Engineering an antibody Fv against an ArsR family regulator

The target is an ArsR family transcriptional regulator from a Candidatus Aenigmatarchaeota archaeon.

Target sequence: MKPNEYLDEISYLFASSLSRKILIAIDILSFTTPTVIAKIIKTSPSNVSTKLIKLREKGLVVCLTPERKKGRIYGLTKKGEYVIKFFDGYKAELNLNRELFEIKYVGSKIKRL

Starting Fv, numbered sequentially along each chain: VH: QVQLQESGPGLVAPSQSLSITCTVSGFSLTLYKINWVRQPPGKGLEWLGMITGNGKTAYNSALKSRLSISKDNSKSQVFLKMNSLHTDDTARYYCARQEYNQILYWGQGTTLTVSS VL: DIVLTQSPASLSASVGETVTITCRASGNVPGIIAWYQQKQGKSPQLLVYYGSYLDDGVPSRFSGSGSGTQYSLKINSLQPDDFGSYYCQHSFDNPYTFGGGTKLEIK

Structure prediction before any mutation:
Amino acid sequence: MKPNEYLDEISYLFASSLSRKILIAIDILSFTTPTVIAKIIKTSPSNVSTKLIKLREKGLVVCLTPERKKGRIYGLTKKGEYVIKFFDGYKAELNLNRELFEIKYVGSKIKRL
Amino acid sequence: QVQLQESGPGLVAPSQSLSITCTVSGFSLTLYKINWVRQPPGKGLEWLGMITGNGKTAYNSALKSRLSISKDNSKSQVFLKMNSLHTDDTARYYCARQEYNQILYWGQGTTLTVSS
Amino acid sequence: DIVLTQSPASLSASVGETVTITCRASGNVPGIIAWYQQKQGKSPQLLVYYGSYLDDGVPSRFSGSGSGTQYSLKINSLQPDDFGSYYCQHSFDNPYTFGGGTKLEIK
């Protein structure tokens, strides 16, 4: 992995732990909503939504359901997946433990509807 | 370099059981989902199931009573088992790594013929 | 289960033509659709992910579009190397499913 690619994005993620946590949560869940992210990283949905705007501007995430007014689903772009692998050692910041996997499993069942 | 290679018995009688092994290299099975897909001769692709990095499975709804997917992370092997084989199970069987929420890396596949 | 219905099942076209293949989902798959190309005797290869993003190395004459339950793959300026079978596939929810496929033959 060559970190000199996407230096602006990597620098931003070093500077913003909230943005890192959001990106890691999306990576783990494959795709999710701001409400689910907020629960996982223990912050408000409005904080998540603000950071998602910036992450989208940097080309790291995509809104898969832009037509929706609520319950918008976000995924990682290829660039986002590449960049977040540079931060694999930071997964401990989310306490990527059994609770995260259990939330993902329950969230997947809920989202199927 | 990411590689997946399927190996299986080739020919099996009806009503018997199948075991196909997917051997992977260039990545850890603990980090990626592995999908199984089959293709009968001259026909389309059929998703069979998958196993996640932490060992959770999901299966094709019509086949799930006959399917089992497991893995051995230390041997870099994923196993597909199918019971009660029919001639309709004749197909090429693929294992594939899921990447970017899509299936990107495919094995070459191995052919199973179910015939008496 | 979400069923993907591809249309047409087979298609003949000349080099240089533009063709469109459609994929209709029986339930909403919010942009989580991939398109695969399979040449005879080969494993499938990813063309498009998330409905409209080209995989690395895929020529820009390929494009994907759609949302909700309706998706399409367009091939502009068809080349001889483009003949083969095309499949849509969703990974929104378990089980994943493939469309029935479209066989593209060059006249």

All structures and effects on binding described here come from computation rather than experiment.

The first candidate carries light-chain Y49K+D93L. Framework residue Tyr49 rests against target Lys78, while Asp93 in CDR-L3 has no steady partner. Predicted affinity falls, and the starting design is retained. The variant cannot be placed reliably on the target, possibly because a lysine at position 49 repels Lys78, although either change could contribute.

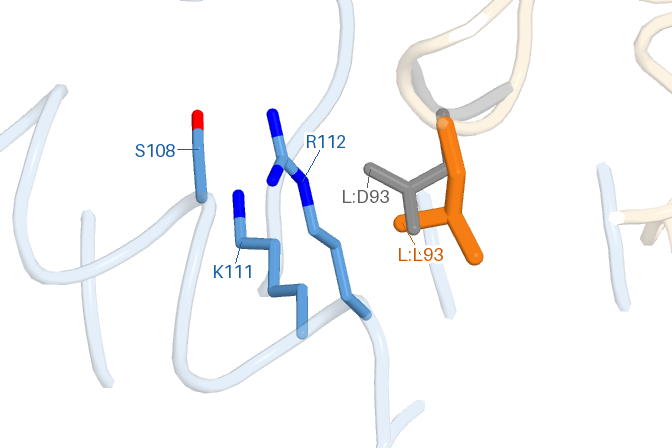
Light-chain D93L laid onto the earlier pose, with the old side chain gray, the new one orange, and target Ser108, Lys111 and Arg112 blue. Only one of the repeated predictions is pictured each time, with dashes for its possible hydrogen bonds; the text goes by what most predictions agree on, which may be fewer bonds.

Light-chain G31S adds a small side chain in CDR-L1, where glycine makes no lasting contact. Predicted binding is stronger, and this becomes the best design so far. Ser31 grazes target Leu64, and heavy-chain Tyr32 gains a hydrogen bond to target Lys85. Serine allows fewer backbone conformations than glycine, so it may help by steadying the loop.

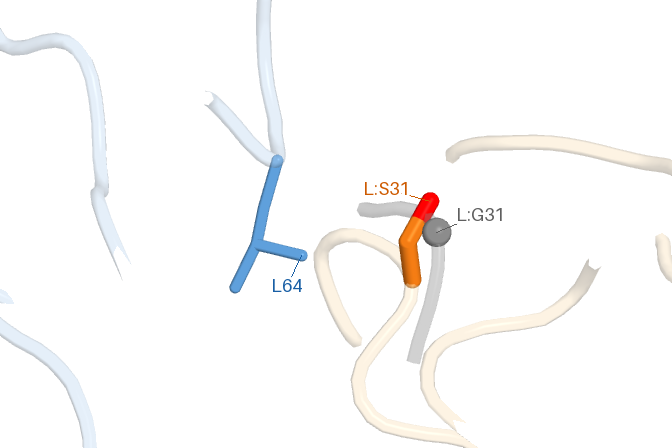
Light-chain G31S beside target Leu64.

Heavy-chain K33R replaces a CDR-H1 lysine that only brushes target Ser30. Predicted affinity is essentially unchanged, so lysine stays. Arginine keeps both the charge and the marginal contact, apparently adding nothing.

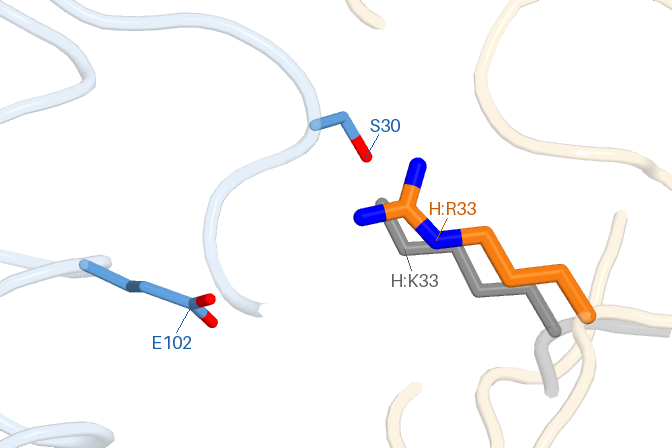
Heavy-chain K33R with target Ser30 and Glu102.

The next candidate combines heavy-chain Y100E + light-chain I32L. Tyr100 in CDR-H3 lies against target Ser30 and Glu81, and Ile32 against target Phe31 and Leu64. Predicted binding is much weaker, and the pair is dropped. No dependable complex emerges. Exchanging an aromatic ring for a negative charge beside Glu81 is a likelier cause than the conservative leucine change.

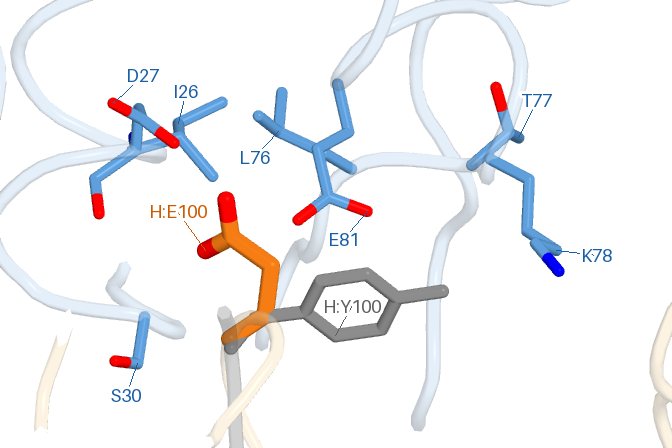
Heavy-chain Y100E laid onto the earlier pose, among target Asp27, Ser30, Lys78 and Glu81.

Light-chain Y50N alters a CDR-L2 tyrosine that covers target Val62 and Leu64. Predicted affinity falls sharply, and tyrosine is kept. The binding geometry becomes uncertain, probably because a short, polar asparagine cannot shield these hydrophobic side chains as a ring does.

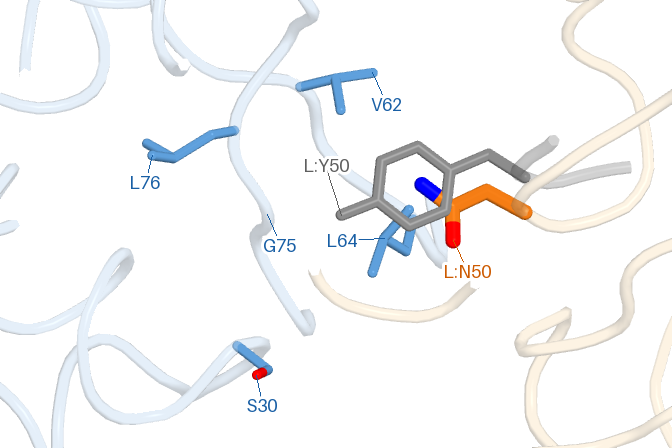
Light-chain Y50N with target Val62, Leu64 and Leu76.

Heavy-chain Y100W enlarges the ring that meets target Ser30 and Glu81. Predicted binding is weaker, so the change is discarded. There is no trustworthy arrangement to inspect, but aromatic character alone seems insufficient: tryptophan is bulkier than tyrosine and lacks its hydroxyl.

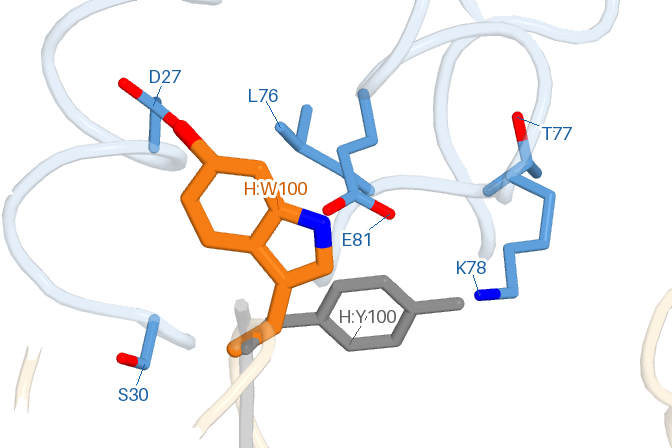
Heavy-chain Y100W with target Asp27, Ser30, Leu76 and Glu81.

Heavy-chain K33R + light-chain D93N comes next. Lys33 skims target Ser30, and in the best design so far Asp93 lies against target Lys111 and forms a salt bridge with it. Predicted affinity falls, and neither change is adopted. The complex is poorly defined. Since K33R alone is neutral, the cost in this design may come from removing the aspartate's charge or from combining the two changes.

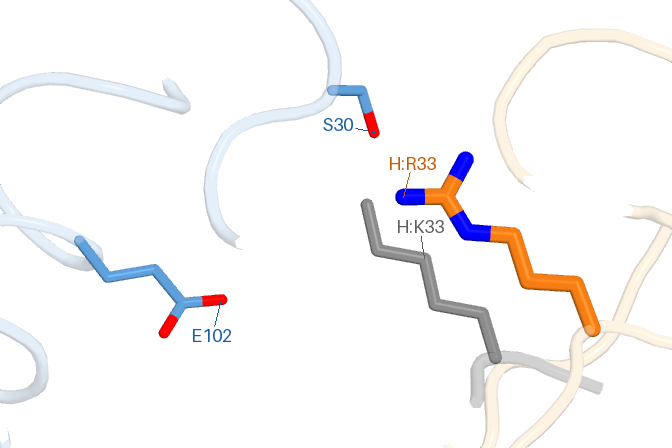
Heavy-chain K33R near target Ser30 and Glu102.

Light-chain S31W+F92M changes the serine at the edge of target Leu64 and the CDR-L3 phenylalanine that contacts target Phe31 and Ile110. Predicted binding is far weaker, and both originals remain. The Fv finds no convincing placement. Tryptophan may crowd its site, or flexible methionine may substitute poorly for a flat ring.

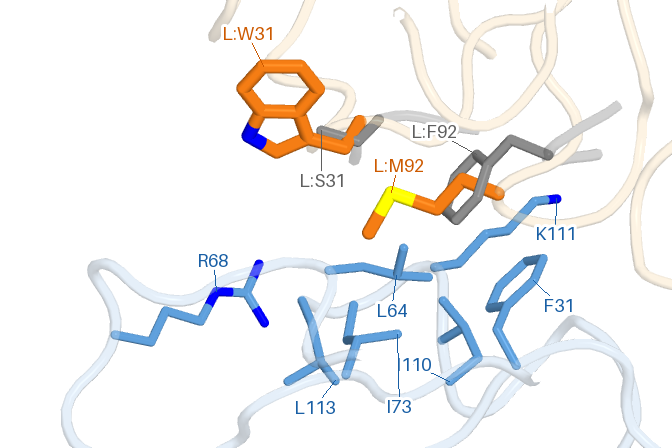
Light-chain S31W+F92M with target Phe31, Leu64, Ile73 and Ile110.

Light-chain P30L replaces the CDR-L1 proline that sits against target Ile73. A large fall in predicted affinity rules it out. The new contacts cannot be assigned, but leucine is also hydrophobic, which suggests that proline's compact shape or backbone constraint is what matters.

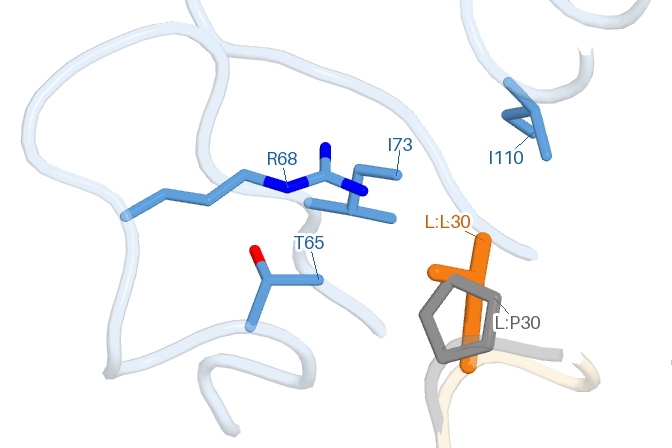
Light-chain P30L with target Thr65, Arg68 and Ile73.

Heavy-chain Y32F + light-chain Y50F removes two hydroxyls. Tyr32 hydrogen-bonds to target Lys85, and Tyr50 covers target Val62 and Leu64. Predicted binding is much weaker, and the candidate is set aside. Although both rings survive, no clear binding mode does. Either hydroxyl could matter, since Tyr50 also hydrogen-bonds to the backbone of target Leu76 in the starting design.

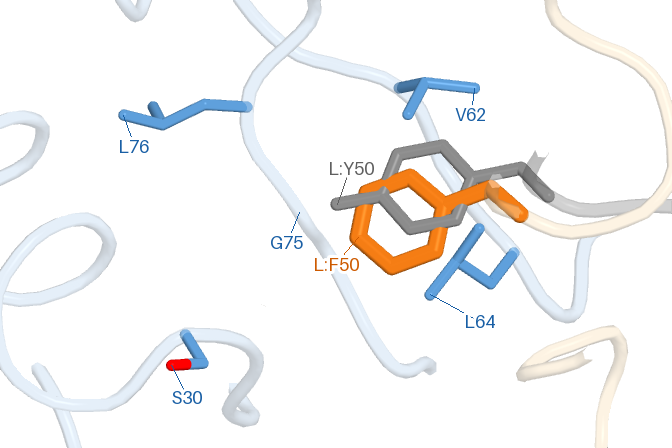
Light-chain Y50F with target Val62, Leu64 and Leu76.

Heavy-chain Y32R + light-chain I32L changes the tyrosine bonded to target Lys85 and the isoleucine touching target Phe31 and Leu64. Predicted affinity rises, and both changes are carried forward. Arg32 forms a salt bridge with target Glu81, despite lying near the positive Lys85. Leu32 preserves the hydrophobic contacts, and heavy-chain Tyr100 now reaches target Lys78. The salt bridge is a plausible source of the gain, though neither change is tested alone. Leucine's acceptance here also points to Y100E as the main problem in the earlier pairing.

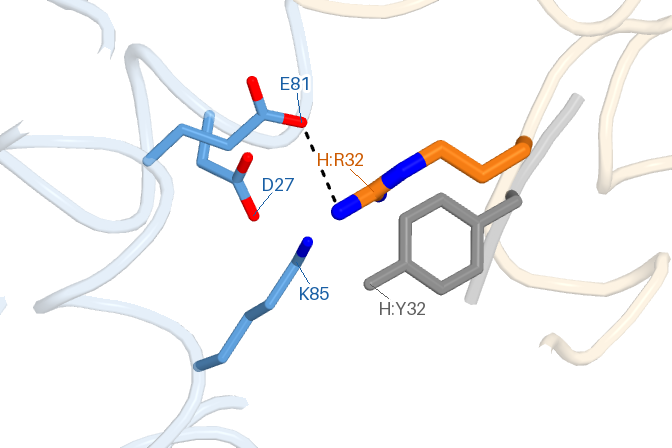
Heavy-chain Y32R with target Asp27, Glu81 and Lys85.

Heavy-chain E99N + light-chain D55S neutralizes two acids. Glu99 sits against the like-charged target Glu81 and forms a salt bridge with target Lys85, while Asp55 pairs with target Lys78. Predicted affinity falls steeply, so both acids stay. The variant has no reliable orientation. Losing the partners of two lysines probably outweighs any relief of repulsion from Glu81.

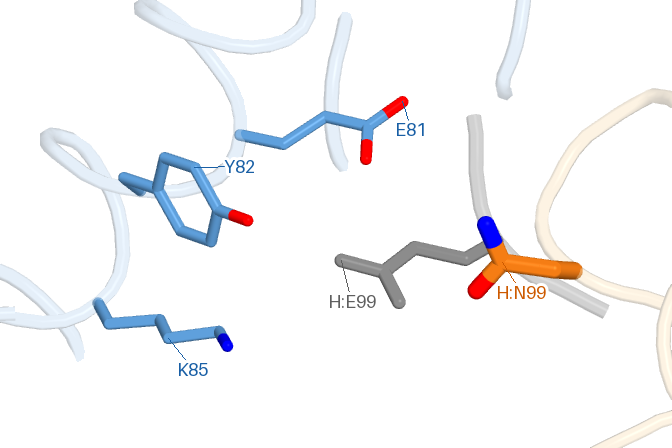
Heavy-chain E99N with target Glu81, Tyr82 and Lys85.

Light-chain F92H exchanges the ring that leans on target Phe31. The result is far weaker predicted binding, and phenylalanine is retained. Histidine's contacts are uncertain, but its smaller, more polar ring is probably a poor match for Phe31. A preference for a nonpolar ring would also fit the candidate containing F92M.

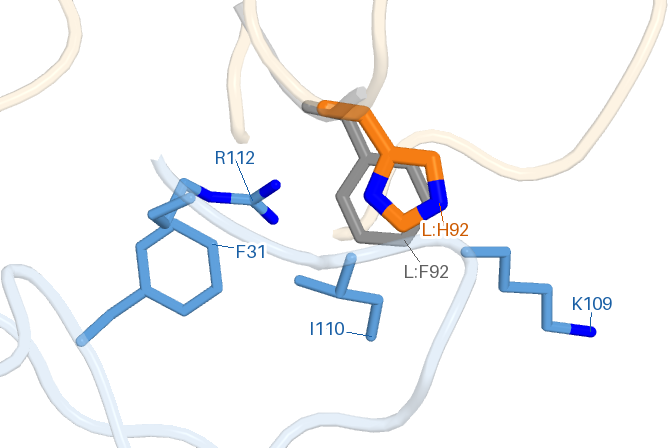
Light-chain F92H with target Phe31 and Ile110.

Heavy-chain Q102R + light-chain Y53R introduces two arginines. Gln102 in CDR-H3 has no stable contact, and Tyr53 in CDR-L2 touches target Val62. Predicted binding is much stronger, making this the best design so far. Arg102 forms a salt bridge with target Glu81, though it is near target Lys78, and Arg53 maintains the Val62 contact.

The Fv also shifts on the target. Heavy-chain Tyr100 now lies against target Asp27 and Leu76 and hydrogen-bonds to Asp27. Heavy-chain Arg32 gives up its bridge to Glu81, and heavy-chain Glu99 no longer presses against that acid. Better charge pairing and a better-seated Tyr100 may explain the gain, which cannot be assigned to either arginine alone.

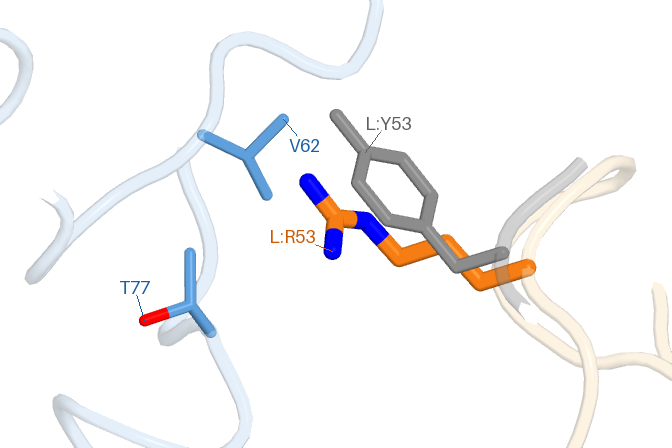
Light-chain Y53R with target Val62 and Thr77.

Light-chain D55E+D93N changes the aspartates that form salt bridges with target Lys78 and Lys111, respectively. Predicted affinity holds about level, and the changes are not taken up. Glu55 keeps the Lys78 bridge, whereas Asn93 loses steady contact. The Lys111 bridge thus appears dispensable in this design, whatever its earlier role.

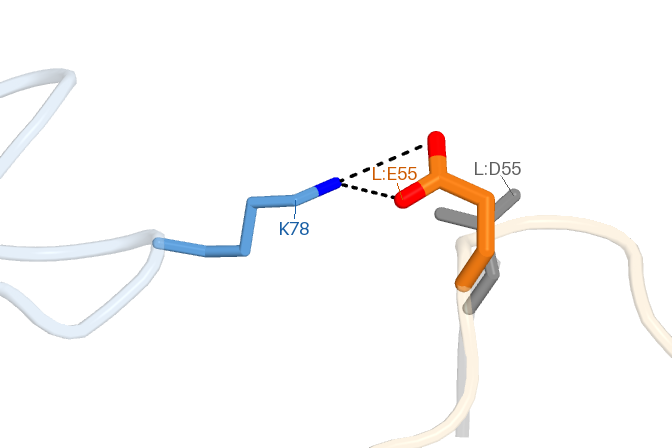
Light-chain D55E beside target Lys78.

Light-chain D93N+N94Y alters the partner of target Lys111 and a neighboring asparagine in faint contact with target Leu113. Predicted binding is about the same, and the best design so far stands. Neither new residue engages the target consistently, suggesting that this part of CDR-L3 contributes little here.

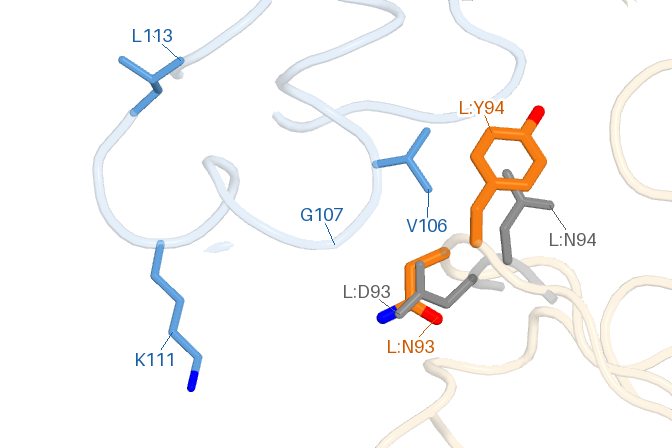
Light-chain D93N+N94Y with target Lys111 and Leu113.

Light-chain D55E+N94Y lengthens the acid paired with target Lys78 and replaces the asparagine that grazes target Leu113. Predicted affinity hardly moves, and neither change is kept. Glu55 preserves the salt bridge and Tyr94 finds no steady partner, so charge seems to matter more than length at position 55.

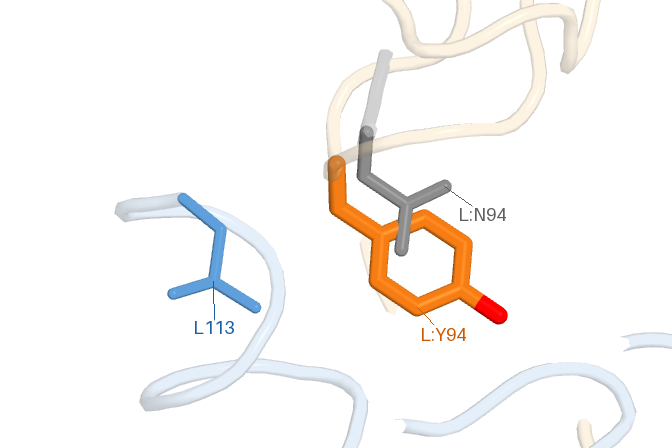
Light-chain N94Y near target Leu113.

The best design overall carries heavy-chain Y32R+Q102R and light-chain G31S+I32L+Y53R. Its predicted binding is much stronger than that of the starting Fv, and its interface is modelled with confidence.

Final sequence: VH: QVQLQESGPGLVAPSQSLSITCTVSGFSLTLRKINWVRQPPGKGLEWLGMITGNGKTAYNSALKSRLSISKDNSKSQVFLKMNSLHTDDTARYYCARQEYNRILYWGQGTTLTVSS VL: DIVLTQSPASLSASVGETVTITCRASGNVPSLIAWYQQKQGKSPQLLVYYGSRLDDGVPSRFSGSGSGTQYSLKINSLQPDDFGSYYCQHSFDNPYTFGGGTKLEIK

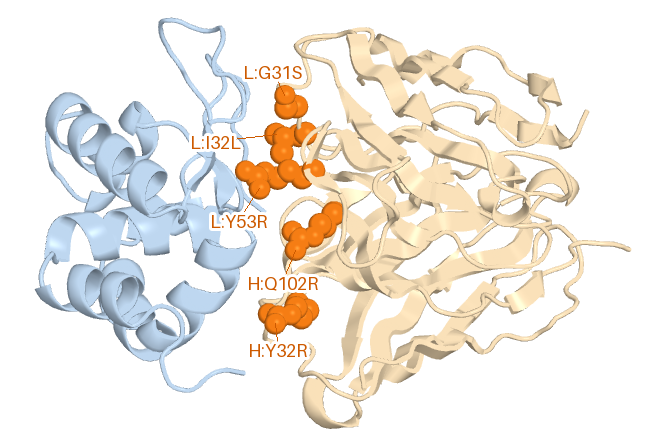
The final complex, with the target pale blue, the Fv pale orange and the side chains that differ from the start as orange spheres.

The predictions favor a light chain that covers the target's hydrophobic residues with closely fitting shapes: Pro30 against Ile73, Tyr50 over Val62 and Leu64 with a hydrogen bond to the Leu76 backbone, and Phe92 against Phe31. A small serine suits light-chain position 31, leucine or isoleucine serves at 32, and arginine can maintain the Val62 contact at 53. In the heavy chain, they favor Tyr100 among target Asp27, Leu76 and Glu81, with the unvaried Asn101 bonded to the backbone of target Ser30.

Around these contacts, the predictions favor complementary charges: a heavy-chain arginine for target Glu81, supplied in the end by position 102, and an acid at light-chain position 55 for target Lys78. Light-chain Tyr49 and heavy-chain Glu99 seem worth keeping, although the evidence comes from paired changes, while light-chain positions 93 and 94 are tolerant in the final design. The changes to avoid are replacements of heavy-chain Tyr100 or light-chain Pro30, Tyr50 and Phe92, even by other rings or hydrophobic residues, and probably any that remove or oppose the charge pairing around target Lys78 and Glu81.